Q: The target is a Rieske domain-containing protein from Bradymonadales, and the binder is a 74-residue minibinder. Here are the two sequences.
Target sequence: MAGPVVDAVRFVDVAGVDEVVEGEGKIVFVGARRLALFRDGEDVHCIENRCPHAGGFLGLGRVEGCQVRCPRHDWAFDFTTGDCLSDPRYDVRRYPVRVEGGRVLVGVAE
Starting binder sequence: GYLSKEELRKMSAEELRRYVRELQEEARNLSSRARRYAEHAESYAEPVYETKNPELKEEAIEFLEIVIEEIANQ

Predicted structure:
């Protein structure tokens, strides 16, 4: 049975935009979800914080350009696309982001 | 010295909160990387104080191990 197209996305205020520093990840929380924010100029991107390879913490990773390297095994992820540059089977989930009134809002399914 | 994963598992929520604060204070005089790691440690431990979910506690302890390692390597 196909469900209705009522996959409601709730946007949650998680940080001030100026708390997301170019070149550093910022770990934020929506309930039990641990997510990582990354800045790319005026844009902010959000991915799952736990590396899908071995569970490292991507928000602690080293940022170079649009890539973050997981601190556990140095696997590289493009946080603007979710692509795993080290192995395409391990792409990381992205979450929608809005920047409104100086605040970063992250979209999560209800 | 610093506590092991096993010692962290034995801590009450209040003991863990105090330990995280001690790590944050120690990190204030260390590298920006160590300070950033310690700053996030409180956020990771906070759900442990508010829930009894053992998976959240284990993840927080895994995070704390990384923080402790960073601080210890200064």
């Amino acid at each position: 049975m196909a469900g209705p197209v009522v996959d409601a996305v709730r946007f949650v205020d998680v940080a001030g935009v100026d708390e997301v520093v170019e070149g550093e990840g910022k770990i934020v929380f929506v309930g039990a979800r641990r997510l990582a924010l990354f800045r790319d100029g005026e844009d902010v991107h959000c991915i799952e914080n736990r590396c899908p390879h071995a569970g490292g913490f991507l928000g602690l990773g080293r940022v170079e350009g649009c890539q973050v390297r997981c601190p556990r095994h140095d696997w590289a992820f493009d946080f603007t696309t979710g692509d795993c540059l080290s192995d395409p089977r391990y792409d990381v989930r992205r979450y929608p982001v809005r920047v409104e009134g100086g605040r970063v809002l992250v979209g999560v399914a209800e | 010295g610093y506590l092991s994963k096993e010692e962290l598992r034995k801590m009450s929520a209040e003991e863990l909160r105090r330990y995280v604060r001690e790590l944050q204070e120690e990190a204030r005089n260390l590298s920006s990387r160590a300070r950033r790691y310690a700053e996030h440690a409180e956020s990771y431990a906070e759900p442990v104080y508010e829930t009894k979910n053992p998976e959240l506690k284990e993840e927080a302890i895994e995070f704390l191990e990384i923080v402790i390692e960073e601080i210890a390597n200064q």
Where do they meet?

A: Binder helices 3 and 4 cover a target patch with a greasy middle, I27, F29, F57 and L60, and charged residues around it: E24, K26, R34, R50 and R72. From helix 3, R36 meets E24, Y37 meets L60, H40 meets I27, and Y44 sits among I27, F29, R34 and F57 while hydrogen-bonding N49. From helix 4, E59 and E62 form salt bridges with target arginines, and F63 and I66 cover F57 and L60. All the structures and effects discussed here come from computer models; no experiment has checked them.

Q: The starting design is the first template. Trial 1 is R36K/E59M. What is at stake?

A: R36, on helix 3, lies against target E24 and hydrogen-bonds the backbone of G25 and G59. E59, on helix 4, pairs with R34 and R50 and also touches F57. Computed binding goes down sharply, so the template stays. The model no longer settles on a pose, leaving no new contacts to read. One likely factor is that methionine has no charge to offer the two arginines.

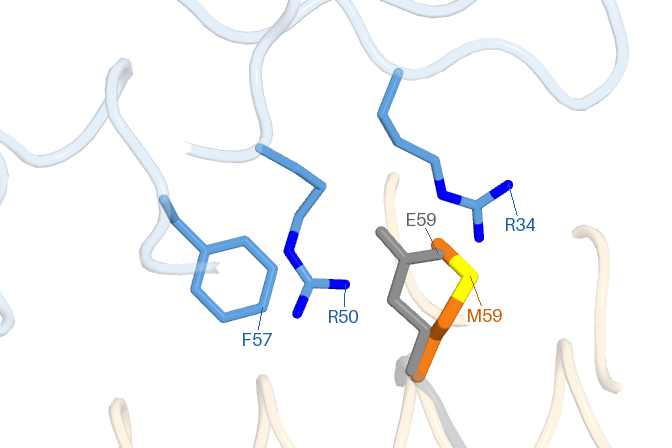
Close-up of E59M near target residues R34, R50 and F57, with the old side chain in gray, the new one in orange and the target in blue. Only one of the repeated predictions is pictured each time, with dashes for its possible hydrogen bonds; the text follows the consensus of the predictions, so the two can differ.

Q: Trial 2 is Y37W/Y44E, both on helix 3. What do the tyrosines do?

A: Y37 rests on L60 and hydrogen-bonds its backbone. Y44 touches I27, F29, R34 and F57 and hydrogen-bonds N49. The pair is predicted to diminish binding by a wide margin, and the template is unchanged. No reliable placement emerges. Glutamate probably suits position 44 poorly, since it swaps an aromatic ring for a charge among greasy residues.

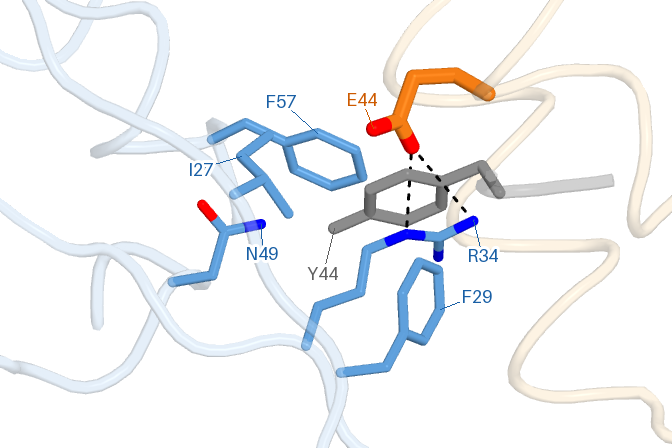
Close-up of Y44E with target residues I27, F29, R34, N49 and F57.

Q: Trial 3 is L56F/E62S/F63N, all on helix 4. What do the old residues touch?

A: L56 only grazes R34. E62 forms a salt bridge with R50 and touches F57, while F63 covers I27, F57 and L60. The predicted effect is strongly negative, and the three substitutions are dropped. The binding pose becomes uncertain. Polar asparagine is likely a poor match for the greasy trio that F63 covers, though the trial cannot separate it from its partners.

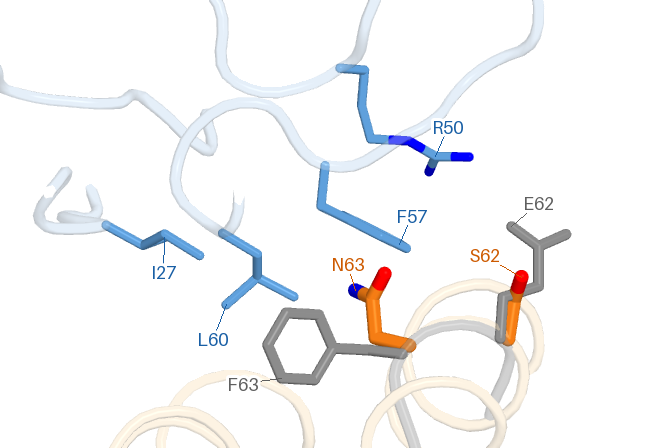
Close-up of F63N and E62S with target residues I27, R50, F57 and L60.

Q: Trial 4 is L56V/F63M, the same helix. What happens?

A: The old residues are those just described: L56 grazing R34, and F63 on I27, F57 and L60. This pair is predicted to boost binding, a plain gain, so V56 and M63 enter the template. V56 still grazes R34. M63 keeps F57 and L60 but gives up I27, while E59 now lies along R34 and leaves F57. Methionine is greasy and flexible, which may be why it serves here, but the gain belongs to the pair.

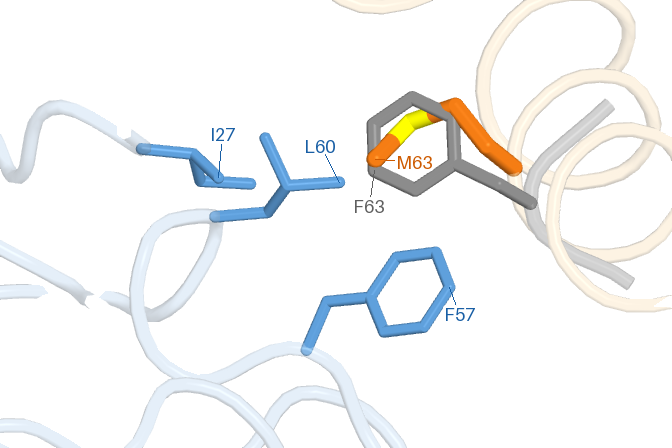
Close-up of F63M with target residues I27, F57 and L60.

Q: Trial 5 is S43L/E59R. What do those positions contribute?

A: S43, on helix 3, makes only slight contact with F29. E59 pairs with R34 and R50. Computed binding drops heavily, and the template stands. The modelled complex has no dependable arrangement. Arginine at 59 would set positive charge against two positive residues, so repulsion is a reasonable suspect.

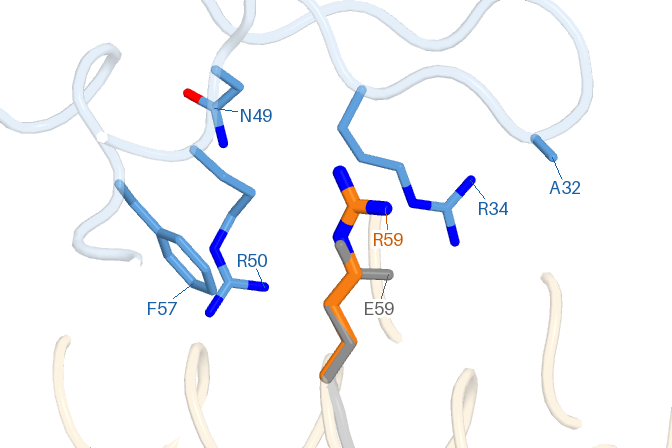
Close-up of E59R with target residues A32, R34, N49, R50 and F57.

Q: Trial 6 is P47K/E62S/M63Y. What is being replaced?

A: P47, near the end of helix 3, rests on F29. E62 pairs with R50, and M63 covers F57 and L60. Binding is predicted to diminish greatly, so all three are set aside. The model gives no trustworthy pose. Serine at 62 cannot supply the negative charge that faces R50, which may be part of the cause.

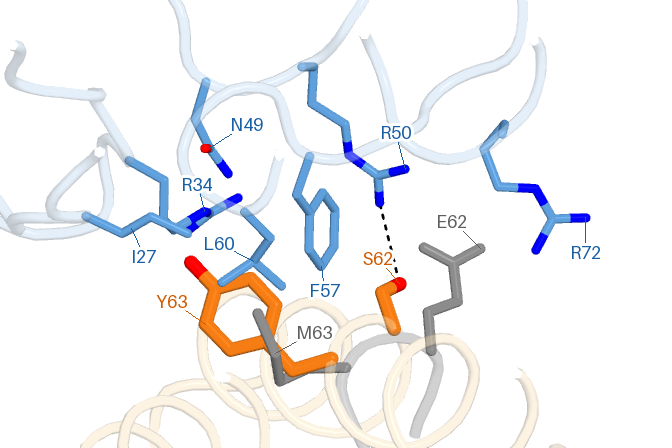
Close-up of M63Y and E62S with target residues I27, R34, N49, R50, F57, L60 and R72.

Q: Trial 7 is S43K/I66W. Does a large ring suit position 66?

A: I66, on helix 4, sits against F57 and L60, and S43 skims F29. The predicted effect is negative, and large, so the template keeps both old residues. Where the binder would sit is unclear. Tryptophan is much bulkier than isoleucine and may not fit, but S43K could share the blame.

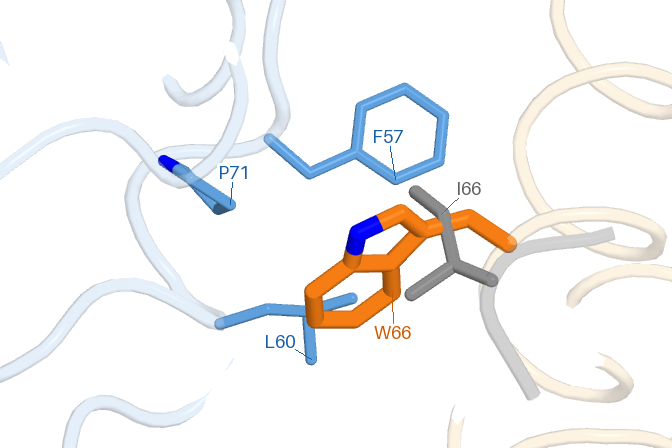
Close-up of I66W with target residues F57, L60 and P71.

Q: Trial 8 is R36Y/S43L/Y44F, all on helix 3. What does each old side chain do?

A: R36 pairs with E24, S43 skims F29, and Y44 sits among I27, F29, R34 and F57 with its hydrogen bond to N49. Down goes computed binding, by a large amount, and nothing is carried forward. The pose is again unresolved. Phenylalanine keeps the ring at 44 but lacks the hydroxyl, so it cannot hydrogen-bond N49; that is one plausible cost among three changes.

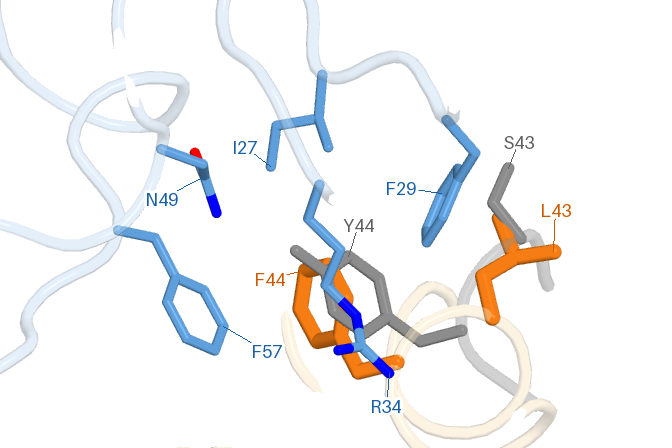
Close-up of Y44F and S43L with target residues I27, F29, R34, N49 and F57.

Q: Trial 9 is S43F/E59R/I66S. What do these three touch beforehand?

A: S43 has its slight contact with F29, E59 its salt bridges with R34 and R50, and I66 its greasy contact with F57 and L60. The trio is predicted to diminish binding severely, and the template holds. No confident contacts can be listed. Serine is small and polar, so it probably covers F57 and L60 less well, on top of the reversed charge at 59.

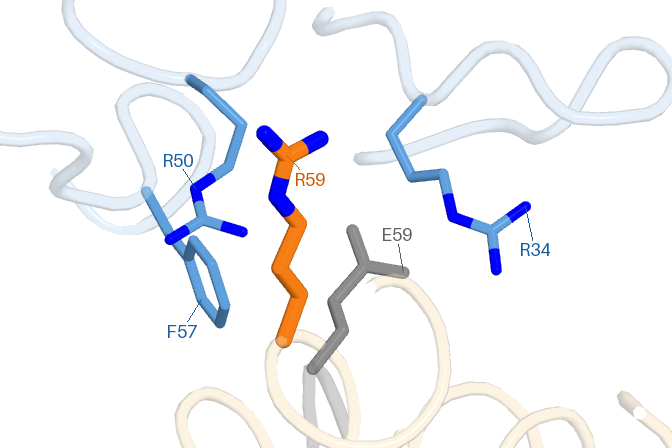
Close-up of E59R with target residues R34, R50 and F57.

Q: Trial 10 is P47A/E59R/I66T. What are the old contacts?

A: P47 rests on F29, E59 pairs with R34 and R50, and I66 covers F57 and L60. The outcome is a large predicted loss of binding, leaving the template as it was. The model cannot place the binder firmly. Like charges at 59 are again the simplest suspect, and the trial says nothing about P47A by itself.

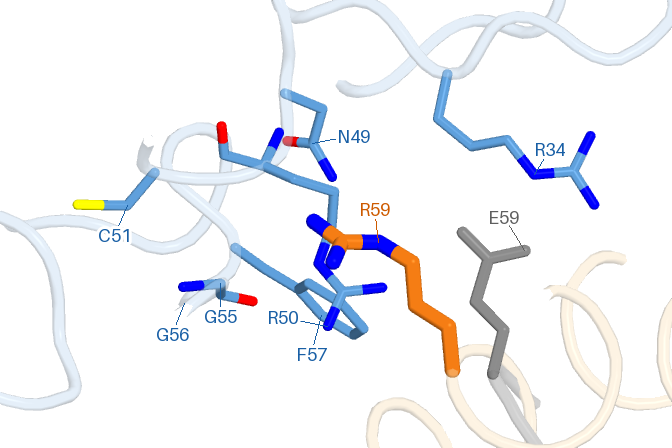
Close-up of E59R with target residues R34, N49, R50, C51, G55, G56 and F57.

Q: Trial 11 is S43V/E62Q/I66V. These are milder swaps. Do they hold?

A: S43 skims F29, E62 pairs with R50, and I66 lies on F57 and L60. Even so, computed binding goes down a long way, and the template does not change. The pose is not settled. Glutamine is close to glutamate in size but neutral, so losing the charge opposite R50 may matter.

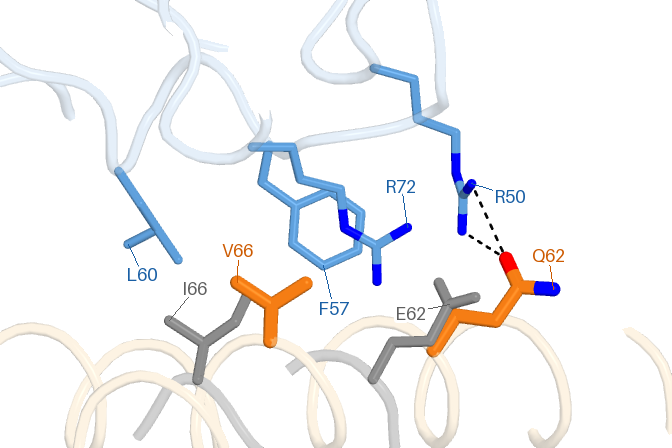
Close-up of I66V and E62Q with target residues R50, F57, L60 and R72.

Q: Trial 12 is E62Y/M63Q/I66S, all on helix 4. What is there to lose?

A: E62 holds its salt bridge with R50, while M63 and I66 both cover F57 and L60. The predicted effect is heavily negative, and all three are discarded. No stable docking is found. Glutamine and serine put polar groups where two greasy side chains had been, a likely mismatch.

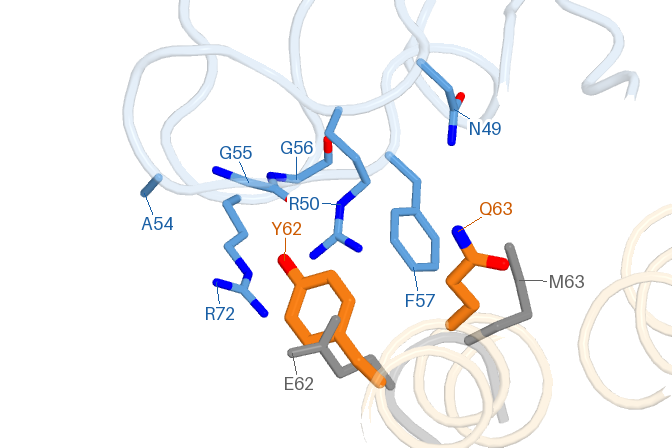
Close-up of E62Y and M63Q with target residues N49, R50, A54, G55, G56, F57 and R72.

Q: Trial 13 is P47A/E69K/A72E. Do all three positions face the target?

A: Only P47 does, resting on F29. E69 and A72, farther along helix 4, have no lasting target contact. Computed binding goes up by a large margin, so A47, K69 and E72 join the template. A47 still touches F29, and K69 and E72 remain off the target. Elsewhere H40 reaches K26, T51 meets G31 and N53 meets A32. These contacts do not show which substitution is responsible.

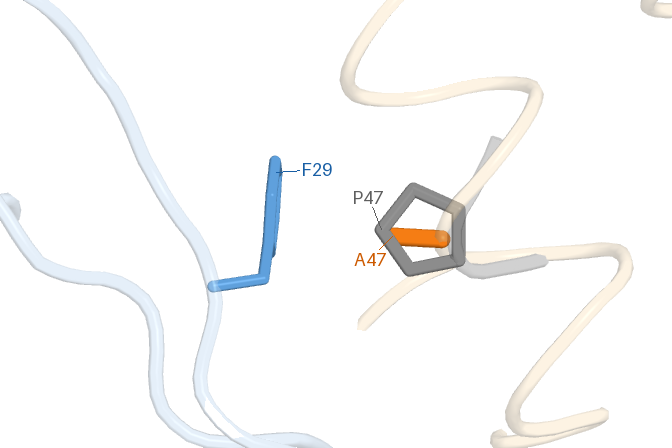
Close-up of P47A with target residue F29.

Q: Trial 14 is Y44K/A47L/I66V. What do they replace?

A: Y44 has its contacts with I27, F29, R34 and F57 and its hydrogen bond to N49. A47 touches F29, and I66 covers F57 and L60. Binding is predicted to fall steeply, and the template keeps its residues. The model loses its clear pose. Lysine brings a positive charge close to R34 and removes the aromatic ring, a probable handicap.

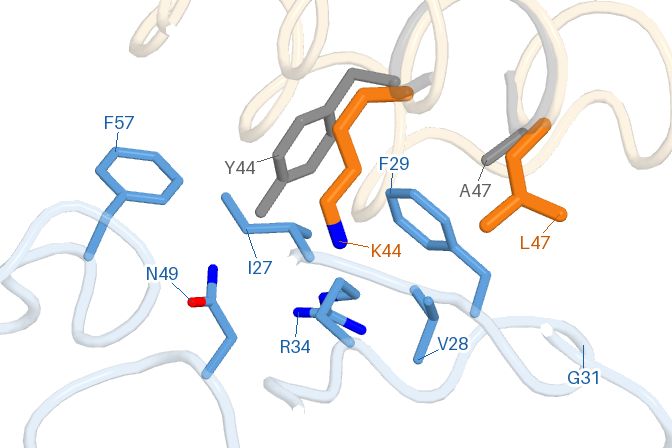
Close-up of Y44K and A47L with target residues I27, V28, F29, G31, R34, N49 and F57.

Q: Trial 15 is H40Q/S43A/E62N. What do the old residues do in the current template?

A: H40, on helix 3, touches K26, I27 and L60. S43 skims F29, and E62 pairs with R50 and touches F57. The predicted effect is negative and large, so none is kept. This time the pose is clear. Q40 hydrogen-bonds the backbone of G25 and I27 and stays on I27 and L60, and A43 still skims F29. N62 keeps F57 but loses the salt bridge, as expected of a neutral side chain. E59 gains F57, while T51, N53 and V56 lose their contacts with G31 and A32.

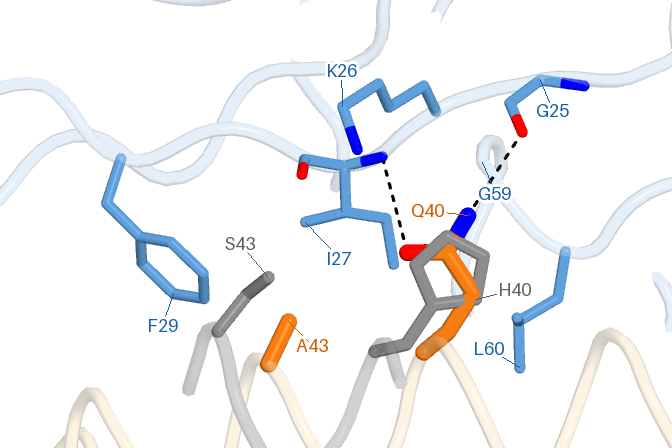
Close-up of H40Q and S43A with target residues G25, K26, I27, F29, G59 and L60.

Q: Trial 16 is L3K/V20A/E59D. Which of these reaches the target?

A: Only E59, which lies on R34 and R50 and pairs with both. L3, in a loop, and V20, on helix 2, have no lasting contact. The trio is predicted to boost binding, a plain gain, and K3, A20 and D59 enter the template. D59 keeps both salt bridges and now touches F57, while Y44 leaves R34. Aspartate is shorter but retains the negative charge, which fits the result; any share from K3 or A20 is unknown.

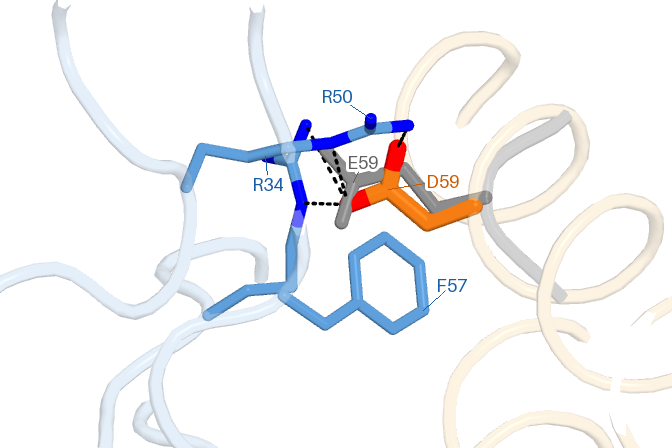
Close-up of E59D with target residues R34, R50 and F57.

Q: Trial 17 is H40A/S43E/N53S. What do they displace?

A: H40 touches K26 and I27, S43 skims F29, and N53, in a loop, meets A32. Computed binding goes down markedly, so the template remains. The pose is clear: A40 only brushes I27 and L60, E43 gains a salt bridge with K26, S53 just reaches A32, and Y44 regains R34. R36 loses its hydrogen bond to the backbone of G25, and I66 loses L60. Alanine's small size likely costs contact at 40, and the new salt bridge does not make up the predicted loss.

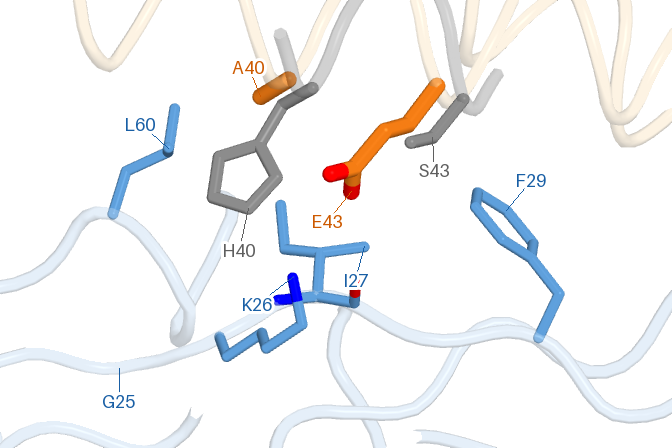
Close-up of H40A and S43E with target residues G25, K26, I27, F29 and L60.

Q: Which design is best overall?

A: The one from trial 16, with a large predicted gain over the start. It carries L3K, V20A, P47A, L56V, E59D, F63M, E69K and A72E.
Best binder sequence: GYKSKEELRKMSAEELRRYARELQEEARNLSSRARRYAEHAESYAEAVYETKNPEVKEDAIEMLEIVIKEIENQ

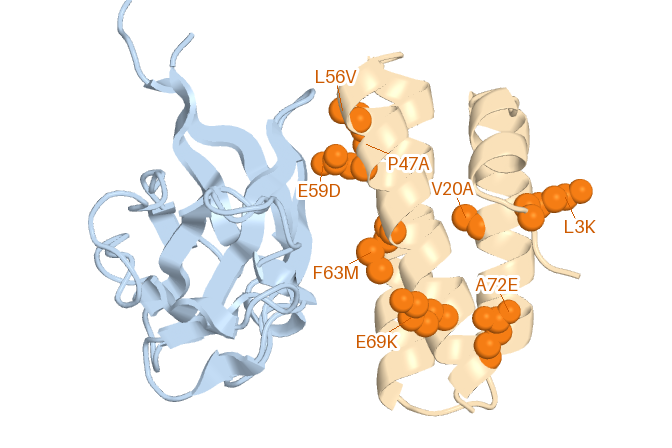
The whole final complex, with the target in pale blue, the binder in pale orange and the side chains that differ from the start as orange spheres.

Q: What, then, does this target want from a binder?

A: The predictions favor negative charge at 59 and 62, facing R34 and R50. Aspartate or glutamate serves at 59, while methionine and arginine appear only in losing trials. At 62, every replacement for glutamate comes with a loss.

They favor greasy side chains at 63 and 66 over F57 and L60. Methionine does well at 63, whereas asparagine, glutamine and tyrosine sit in losing combinations. Isoleucine is the safe choice at 66, where even valine appears only in losing trials.

On helix 3, they favor keeping Y44, which offers both a ring for I27, F29 and F57 and a hydrogen bond to N49. R36 suits E24, Y37 suits L60, and H40 suits K26 and I27. Small residues look safest beside F29: serine at 43 and alanine at 47.

What to avoid is positive charge near R34 and R50, polar side chains over F57 and L60, and lost contact at 40. Because every trial combines substitutions, these are leanings for each position, not isolated effects. The gains that came with changes away from the interface remain unexplained by contacts.